Designing a minibinder against the DMP19 C-terminal domain protein from Roseovarius

The target was the DNA mimic protein DMP19 C-terminal domain-containing protein from Roseovarius, possibly a single domain of it.

Target sequence: MNLPDDPWNRFVLRAVEEAPQIEAEKPLYALFWYQSEVNNGGHLQYFLNVTEPGEWHIAVDAARSIGQDEVAANLAQAVALWESVEHRAPNTTEEFVDEALEDEFGHFDRKFYELEGPFRQAFENAIE

Starting minibinder: MNEFDEGYEKIKKAKKEGNLDEYGQALKDLVELYEKKGDPDDPAVVSKLRHLKSLAEVFDIATPSQRKQLMLRFPVTPLLRR

Predicted complex (target, then binder):
């Protein structure tokens, strides 16, 4: 099947070629990118790769808006940790990621992975 | 260098060369490796496998233009703890 009846696959293909076409889609794009980064390399990867200041706050709000309060709370706590890290070491780069920094974010990663099944379903419902 | 490192090197090589067919095959190979050798009780592995399977499926049905965008924009990196 070349384009399955899977809302996720349809959204991904649209998202890689197009910016959000309406304001209501912007939170979902931010949330999509959040889950993509975390599923690939955890919250630390997400924070190192995000290019827009405050995008993670949009993702928190988006998770809450689709009824995923536990995901939203987990991300909000990870954001607080990341902002604390930036305050202590404002020029942290990917090259200086070490085991201690990975351990600090590991708890948030594990929590997200436990929540991901219901999260994926809620996201798919929202993008129908 | 372990089998996972080799799998990711195929991804990096195909991306550097812009070889979409090779990239798609490398994605499928990596999915198979995680299915066979990944720890099914490790939530990070489960999450990574889901991500890779989704990407491989989408890549397989994508047009060449969409494949290029997926390769450029959709992250495929090793687990940080290896």
């Amino acid at each position: 099947m070349n384009l399955p009846d899977d809302p996720w696959n349809r959204f991904v293909l649209r998202a890689v070629e197009e910016a959000p076409q309406i304001e209501a889609e912007k939170p979902l794009y931010a949330l999509f990118w959040y889950q993509s980064e975390v599923n690939n390399g955890g919250h630390l990867q997400y924070f190192l790769n995000v290019t827009e200041p405050g995008e993670w706050h949009i993702a928190v709000d988006a998770a809450r808006s689709i009824g995923q309060d536990e995901v939203a709370a987990n991300l909000a706590q990870a954001v607080a940790l990341w902002e604390s890290v930036e305050h202590r070491a404002p020029n942290t780069t990917e090259e200086f990621v070490d085991e201690a920094l990975e351990d600090e974010f590991g708890h948030f990663d594990r929590k997200f992975y436990e929540l991901e099944g219901p999260f994926r379903q809620a996201f798919e419902n929202a993008i129908e | 260098m372990n089998e996972f490192d080799e799998g990711y090197e195929k991804i990096k090589k195909a991306k550097k060369e812009g070889n979409l067919d090779e990239y798609g095959q490398a994605l499928k190979d990596l999915v198979e490796l995680y299915e066979k050798k990944g720890d099914p009780d490790d939530p990070a592995v489960v999450s990574k496998l889901r991500h890779l399977k989704s990407l491989a499926e989408v890549f397989d049905i994508a047009t060449p233009s969409q494949r290029k965008q997926l390769m450029l924009r959709f992250p495929v990196t090793p687990l940080l703890r290896r």

All structures and binding effects described here are computed predictions, not experimental measurements.

The first trial combined the binder substitutions p.Gln69Leu and p.Thr77Arg, and predicted binding was essentially unchanged. In helix 4, Leu69 kept the contact with target Val16 and added Glu17. In the following loop, Thr77 had hydrogen-bonded to target Asn40 and Gln45, whereas Arg77 only grazed these and Asn49. A gain may have offset a loss, but the starting design remained the baseline.

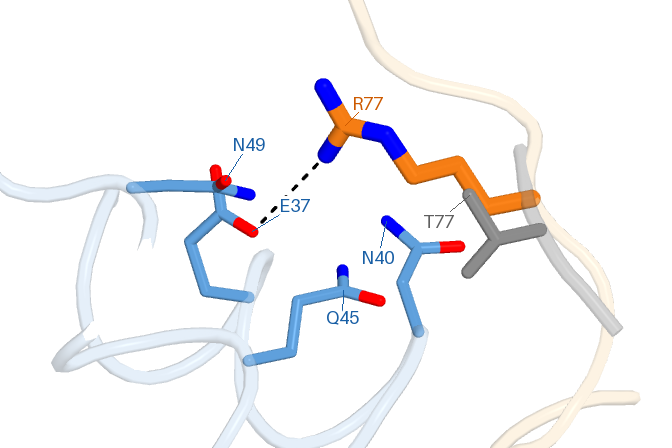
The p.Thr77Arg site near target Asn40, Gln45 and Asn49, with the old side chain gray, the new one orange and target residues blue. Each close-up shows one of several predicted models, with close polar atoms joined by dashes; a bond that most other predictions lack is treated as absent in the text.

Trial 2, p.Pro43Gly, left the modelled interface about level. Pro43, in helix 3, had rested against target Tyr113, which glycine hardly reached. Contacts appeared elsewhere, including a hydrogen bond from binder Glu57 to target Asn9. The proline ring seemed dispensable, though the substitution was not kept.

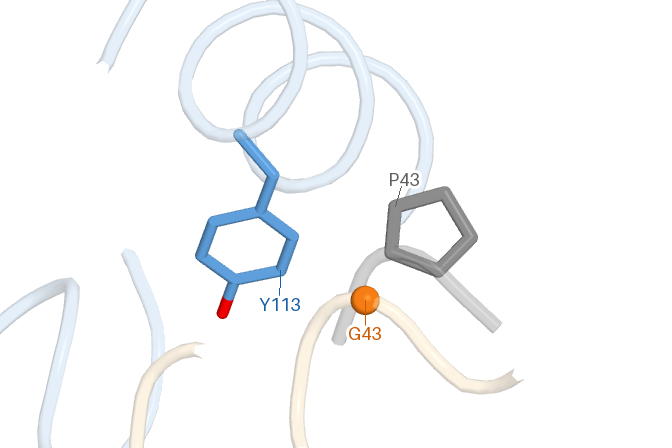
The p.Pro43Gly substitution beside target Tyr113.

With p.Gln69Glu in trial 3, predicted binding again held steady. Glutamate lay against target Val16 as the similarly shaped glutamine had, suggesting that this contact tolerated a negative charge. The baseline stayed as it was.

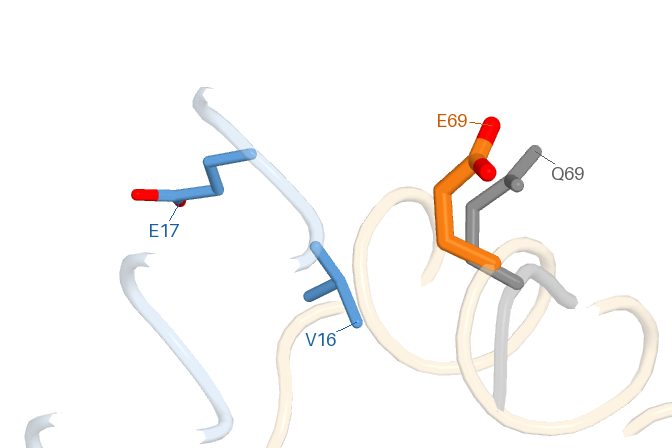
The p.Gln69Glu substitution with target Val16 and Glu17.

Trial 4 introduced p.Ser47Ala, and the modelled interface improved greatly. Ser47, in helix 3, had touched target Tyr113 and hydrogen-bonded to Glu116. Alanine gave up that bond but nestled against both Tyr113 and Asn39. A small nonpolar group may suit this spot better than a hydroxyl, which is costly to strip of water, and alanine also favors helices. This design became the baseline.

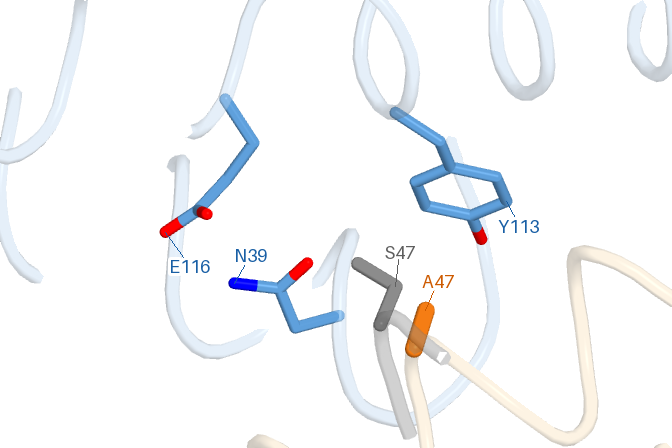
The p.Ser47Ala substitution with target Asn39, Tyr113 and Glu116.

In trial 5, p.Gln66Lys was predicted to diminish binding sharply. Gln66, in helix 4, had lain against target Leu13 and Glu17. Lysine might seem a natural partner for that glutamate, but the variant could not be placed reliably on the target, leaving no new contacts to explain the loss. It was discarded.

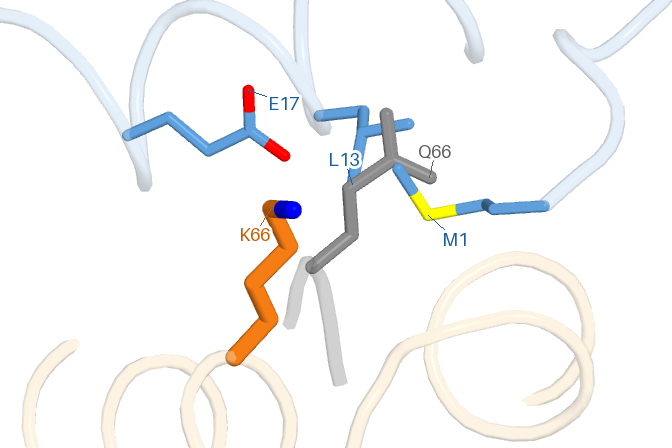
The p.Gln66Lys substitution with target Met1, Leu13 and Glu17.

Trial 6, p.Pro43Ile, made no real difference to predicted binding. Isoleucine extended the contact with target Tyr113 to Arg110 and Glu114, and binder Ile61 reached target Leu3. Touching more of the surface was apparently not enough, and the baseline kept its proline.

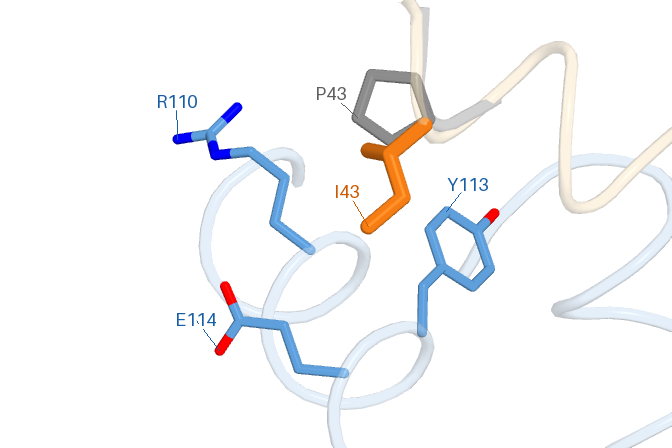
The p.Pro43Ile substitution with target Arg110, Tyr113 and Glu114.

Trial 7 paired p.Ala47Glu with p.Arg50Glu, and the modelled interface deteriorated severely. Ala47 had fitted against target Asn39 and Tyr113, while Arg50, a helical turn along, had formed a salt bridge with Glu116. No dependable binding arrangement emerged for the variant. Placing acids near Glu116 plausibly turned attraction into repulsion, although neither substitution could be blamed individually. Both were dropped.

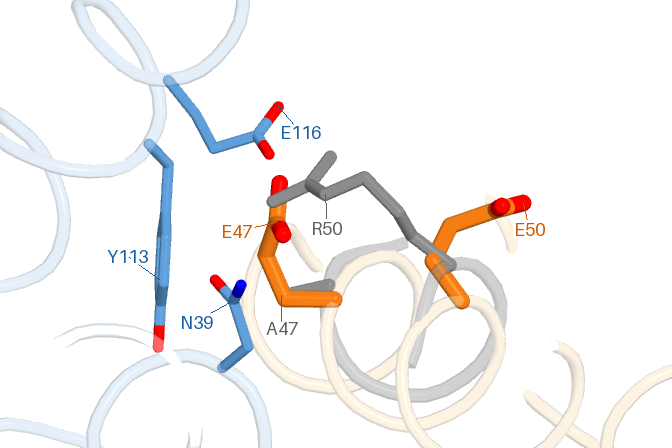
The p.Ala47Glu and p.Arg50Glu substitutions with target Asn39, Tyr113 and Glu116.

Predicted binding fell with p.Pro75Tyr in trial 8. Pro75, in the loop after helix 4, had sat against target Asn40. Tyrosine reached Glu37 and Asn49 instead and made a backbone hydrogen bond to Asn40. The contacts did not explain the decline, but proline's rigidity may have helped shape the loop. Pro75 stayed.

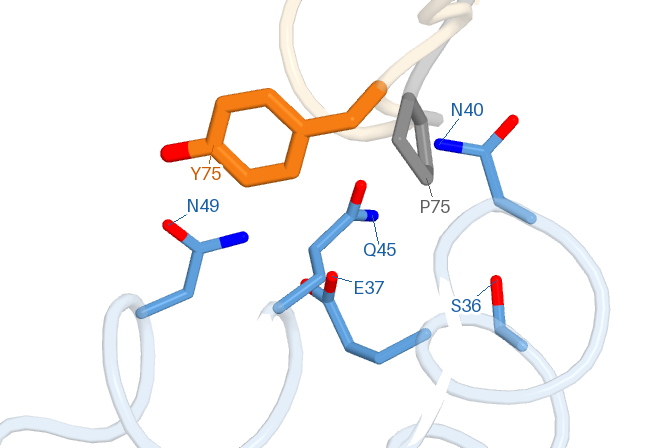
The p.Pro75Tyr substitution with target Glu37, Asn40 and Asn49.

Trial 9 tested p.Leu70Thr, which was predicted to diminish binding. Leu70, in helix 4, had made a hydrophobic contact with target Val16 that the shorter, more polar threonine could scarcely maintain. Binder Ile61 gained a contact with target Leu13, seemingly too little to compensate, and leucine was retained.

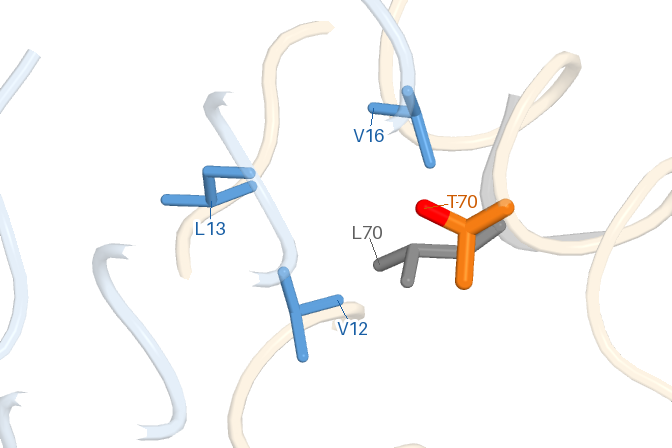
The p.Leu70Thr substitution with target Val12, Leu13 and Val16.

The modelled interface deteriorated with p.Phe74Arg in trial 10. The loop residue Phe74 had occupied a hydrophobic patch formed by target Val12, Val16, Phe32 and Trp33. Arginine lost Val12 but hydrogen-bonded to Ser36, while binder Thr77 lost its hydrogen bond to target Asn40. A charged group was probably a poor replacement for an aromatic ring in such greasy surroundings, and the baseline stood.

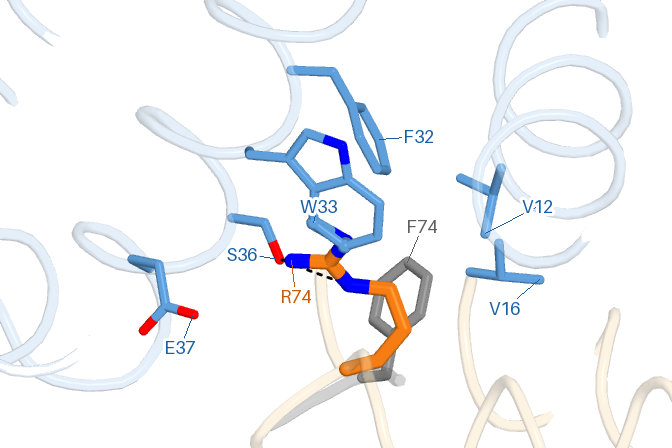
The p.Phe74Arg substitution with target Val12, Val16, Phe32, Trp33 and Ser36.

Trial 11 brought p.Leu79Val and p.Leu80Arg into the binder's tail, with little effect on predicted binding. Both leucines had only brushed the target. Val79 made no lasting contact, while Arg80 hydrogen-bonded to the backbone of target Gly41 and formed a salt bridge with Glu102. Such bonds may be worth little on a mobile tail that competes with water, and the pair was not adopted.

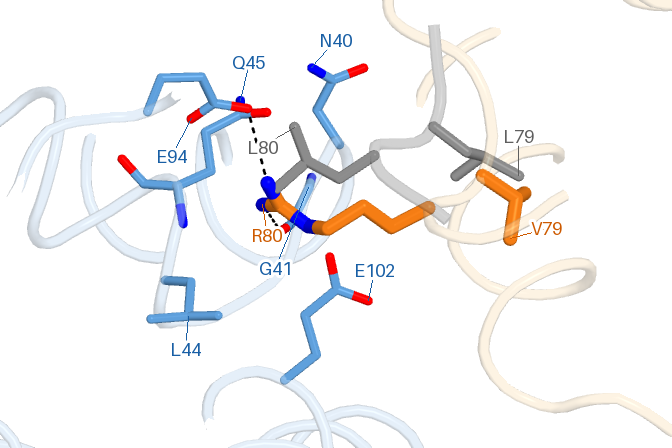
The p.Leu79Val and p.Leu80Arg substitutions with target Asn40, Gly41 and Glu102.

Together, p.Gln66Asn and p.Gln69Val in trial 12 were predicted to diminish binding greatly. The shorter Asn66 hydrogen-bonded to target Glu17 and touched Val16, but no longer reached Leu13. Val69 stayed against Val16. Elsewhere, binder His51 lost target Asn39, binder Arg73 lost Val16, and binder Ser54 switched its hydrogen bond from Trp8 to Asn9. This suggested a wider shift in the fit, attributable to neither substitution alone. Both were rejected.

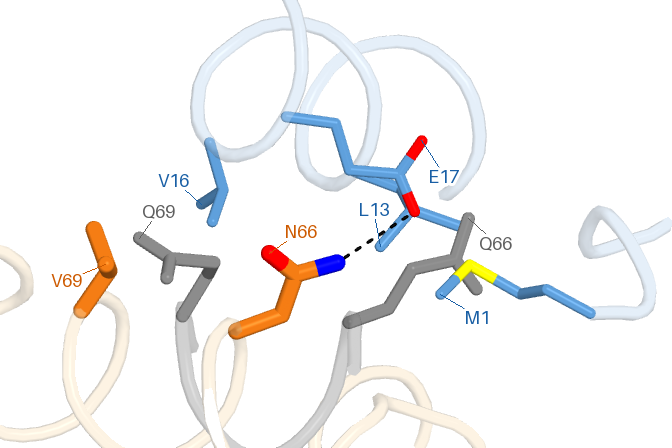
The p.Gln66Asn and p.Gln69Val substitutions with target Leu13, Val16 and Glu17.

Trial 13 made the substitution p.His51Asn, and the modelled interface deteriorated. From helix 3, the histidine ring had spanned target Ser36, Asn39 and Asn40, whereas asparagine met only Asn39. The smaller side chain probably left this polar surface underfilled, so His51 remained.

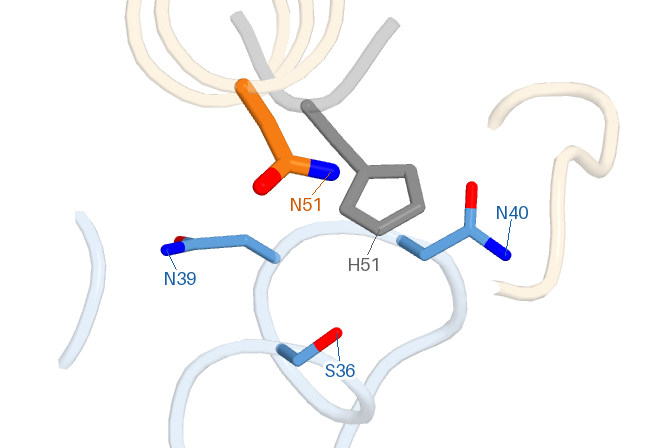
The p.His51Asn substitution with target Ser36, Asn39 and Asn40.

In trial 14, p.Gln69Lys with p.Thr77Arg lowered predicted binding. Lys69 kept the contact with target Val16 without forming a salt bridge. Arg77 made a backbone hydrogen bond to Asn40 and leaned on Gln45, but lacked threonine's hydrogen bond to the latter. That loss may have mattered, though Arg77 had been tolerated alongside Leu69 on the earlier baseline. Neither substitution was kept.

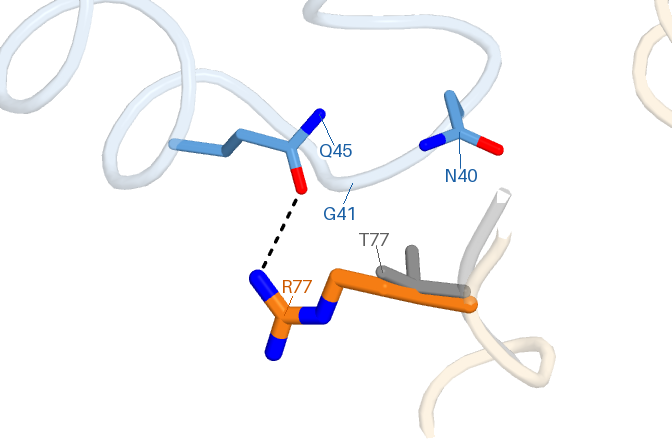
The p.Thr77Arg site with target Asn40, Gly41 and Gln45, with the old binder laid onto the new pose.

Trial 15 combined p.Pro43Leu and p.Gln69Arg, and was predicted to boost binding. Leu43 lay against target Tyr113 as proline had. Arg69 kept Val16 and added salt bridges to Glu17 and Glu18, which no other residue tried there had made. Binder Arg82 also paired with target Glu99, while binder Gln66 lost Glu17 and binder Arg73 lost Trp33. Arginine's reach into the acidic loop offered a plausible explanation, but neither substitution was tested alone. Both entered the baseline.

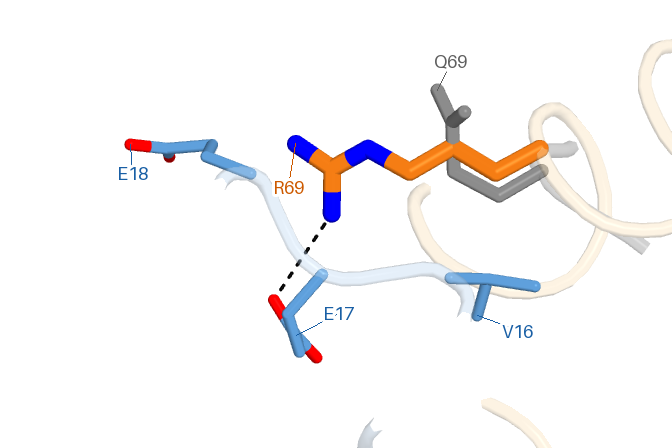
The p.Gln69Arg substitution with target Val16, Glu17 and Glu18.

With p.Lys12Glu in trial 16, the modelled interface deteriorated drastically. Lys12, in helix 1, had no steady contact with the target, yet the variant had no trustworthy placement, so contacts could not account for the result. Reversing the charge might have unsettled the binder's fold or weakened long-range attraction to the acidic target. Lysine was retained.

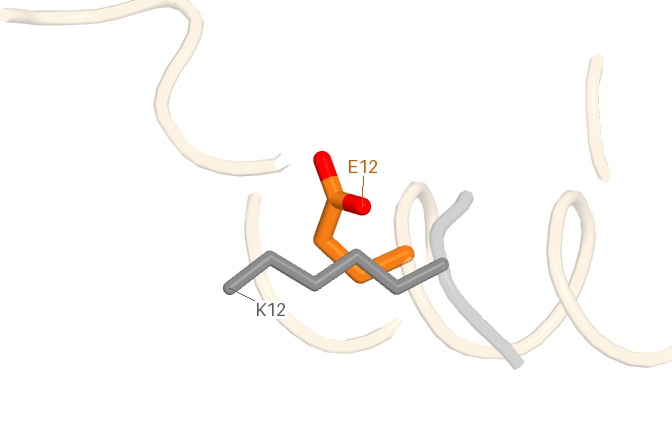
The p.Lys12Glu variant laid onto the earlier design's pose, with no target residue close enough to draw.

Trial 17, p.Arg50Val, was predicted to diminish binding steeply. Arg50 had lain along target Glu116 and formed a salt bridge with it, whereas valine merely skimmed Arg120. The bridge between binder Arg82 and target Glu99 also vanished. Together with trial 7, this suggested that position 50 needed a long, positive side chain, and the baseline kept it.

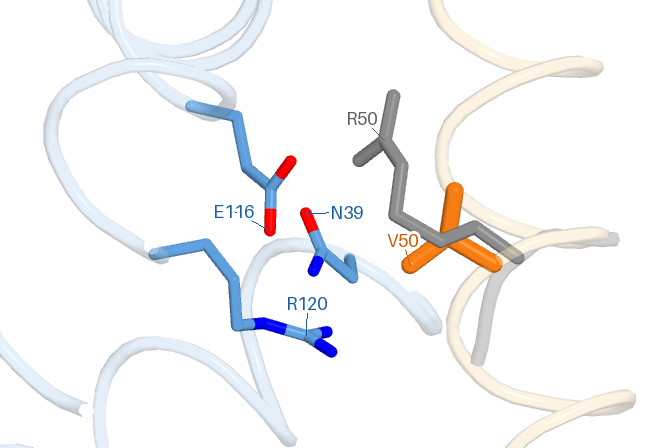
The p.Arg50Val substitution with target Asn39, Glu116 and Arg120.

Trial 18 introduced p.Ala56Ile in helix 3, and the modelled interface improved. Neither residue contacted the target consistently. Binder Glu57 gained a contact with target Asn9, and binder Arg73 and Phe74 settled against Trp33, although the salt bridges to target Glu18 and Glu99 were lost. The effect was presumably indirect, perhaps through firmer packing within the binder. The substitution was carried forward.

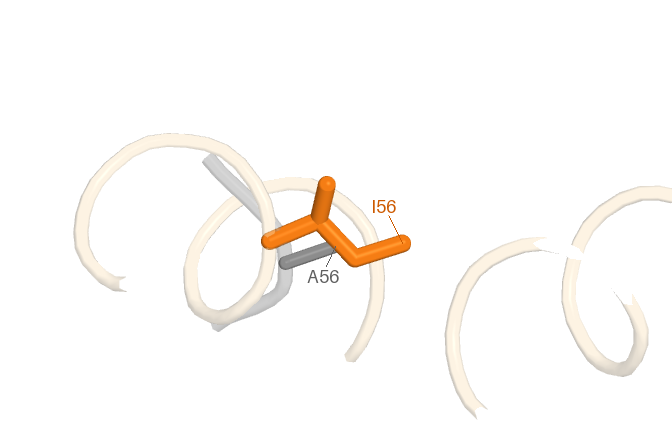
The p.Ala56Ile substitution, with no target residue close enough to draw.

That design was the best overall. Carrying p.Pro43Leu, p.Ser47Ala, p.Ala56Ile and p.Gln69Arg, it had a confidently modelled interface and was predicted to bind far better than the starting design.

Final minibinder: MNEFDEGYEKIKKAKKEGNLDEYGQALKDLVELYEKKGDPDDLAVVAKLRHLKSLIEVFDIATPSQRKRLMLRFPVTPLLRR

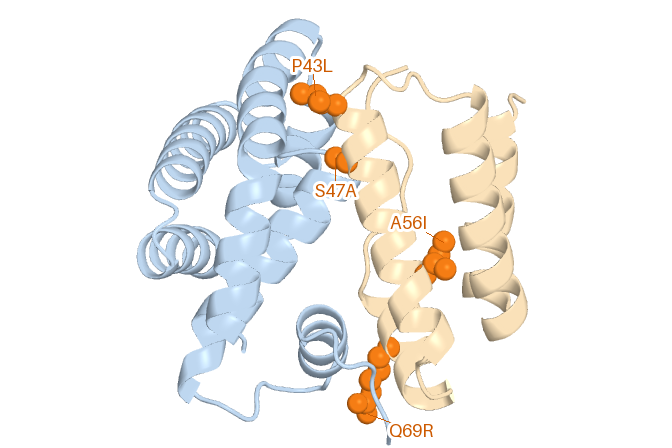
The final complex, with the target pale blue, the binder pale orange and side chains that differ from the start as orange spheres.

For this target, the predictions favor an interface carried by helices 3 and 4 and the following loop. In helix 3, they favor a small, nonpolar Ala47 against target Asn39 and Tyr113, a long, positive Arg50 for Glu116, and the His51 ring across Ser36, Asn39 and Asn40. The target's hydrophobic patch suits binder Leu70 on Val16 and an aromatic Phe74 among Val12, Val16, Phe32 and Trp33. Binder Gln66 beside target Leu13 and Pro75 beside Asn40 appear worth preserving, as, less certainly, does the hydrogen-bonding Thr77. Binder Lys48, Ser54 and Val58 also held their contacts but were never varied.

The predictions also favor the bulkier Ile56 within the binder, and Arg69 facing target Glu17, at least when accompanied by Leu43. Position 43 otherwise appears tolerant, and extra bonds from the tail offered little. They argue against making positions 47 and 50 acidic together, removing the positive charge at 50, reversing it at 12, placing lysine at 66, shrinking His51, or putting polar side chains at 70 and 74.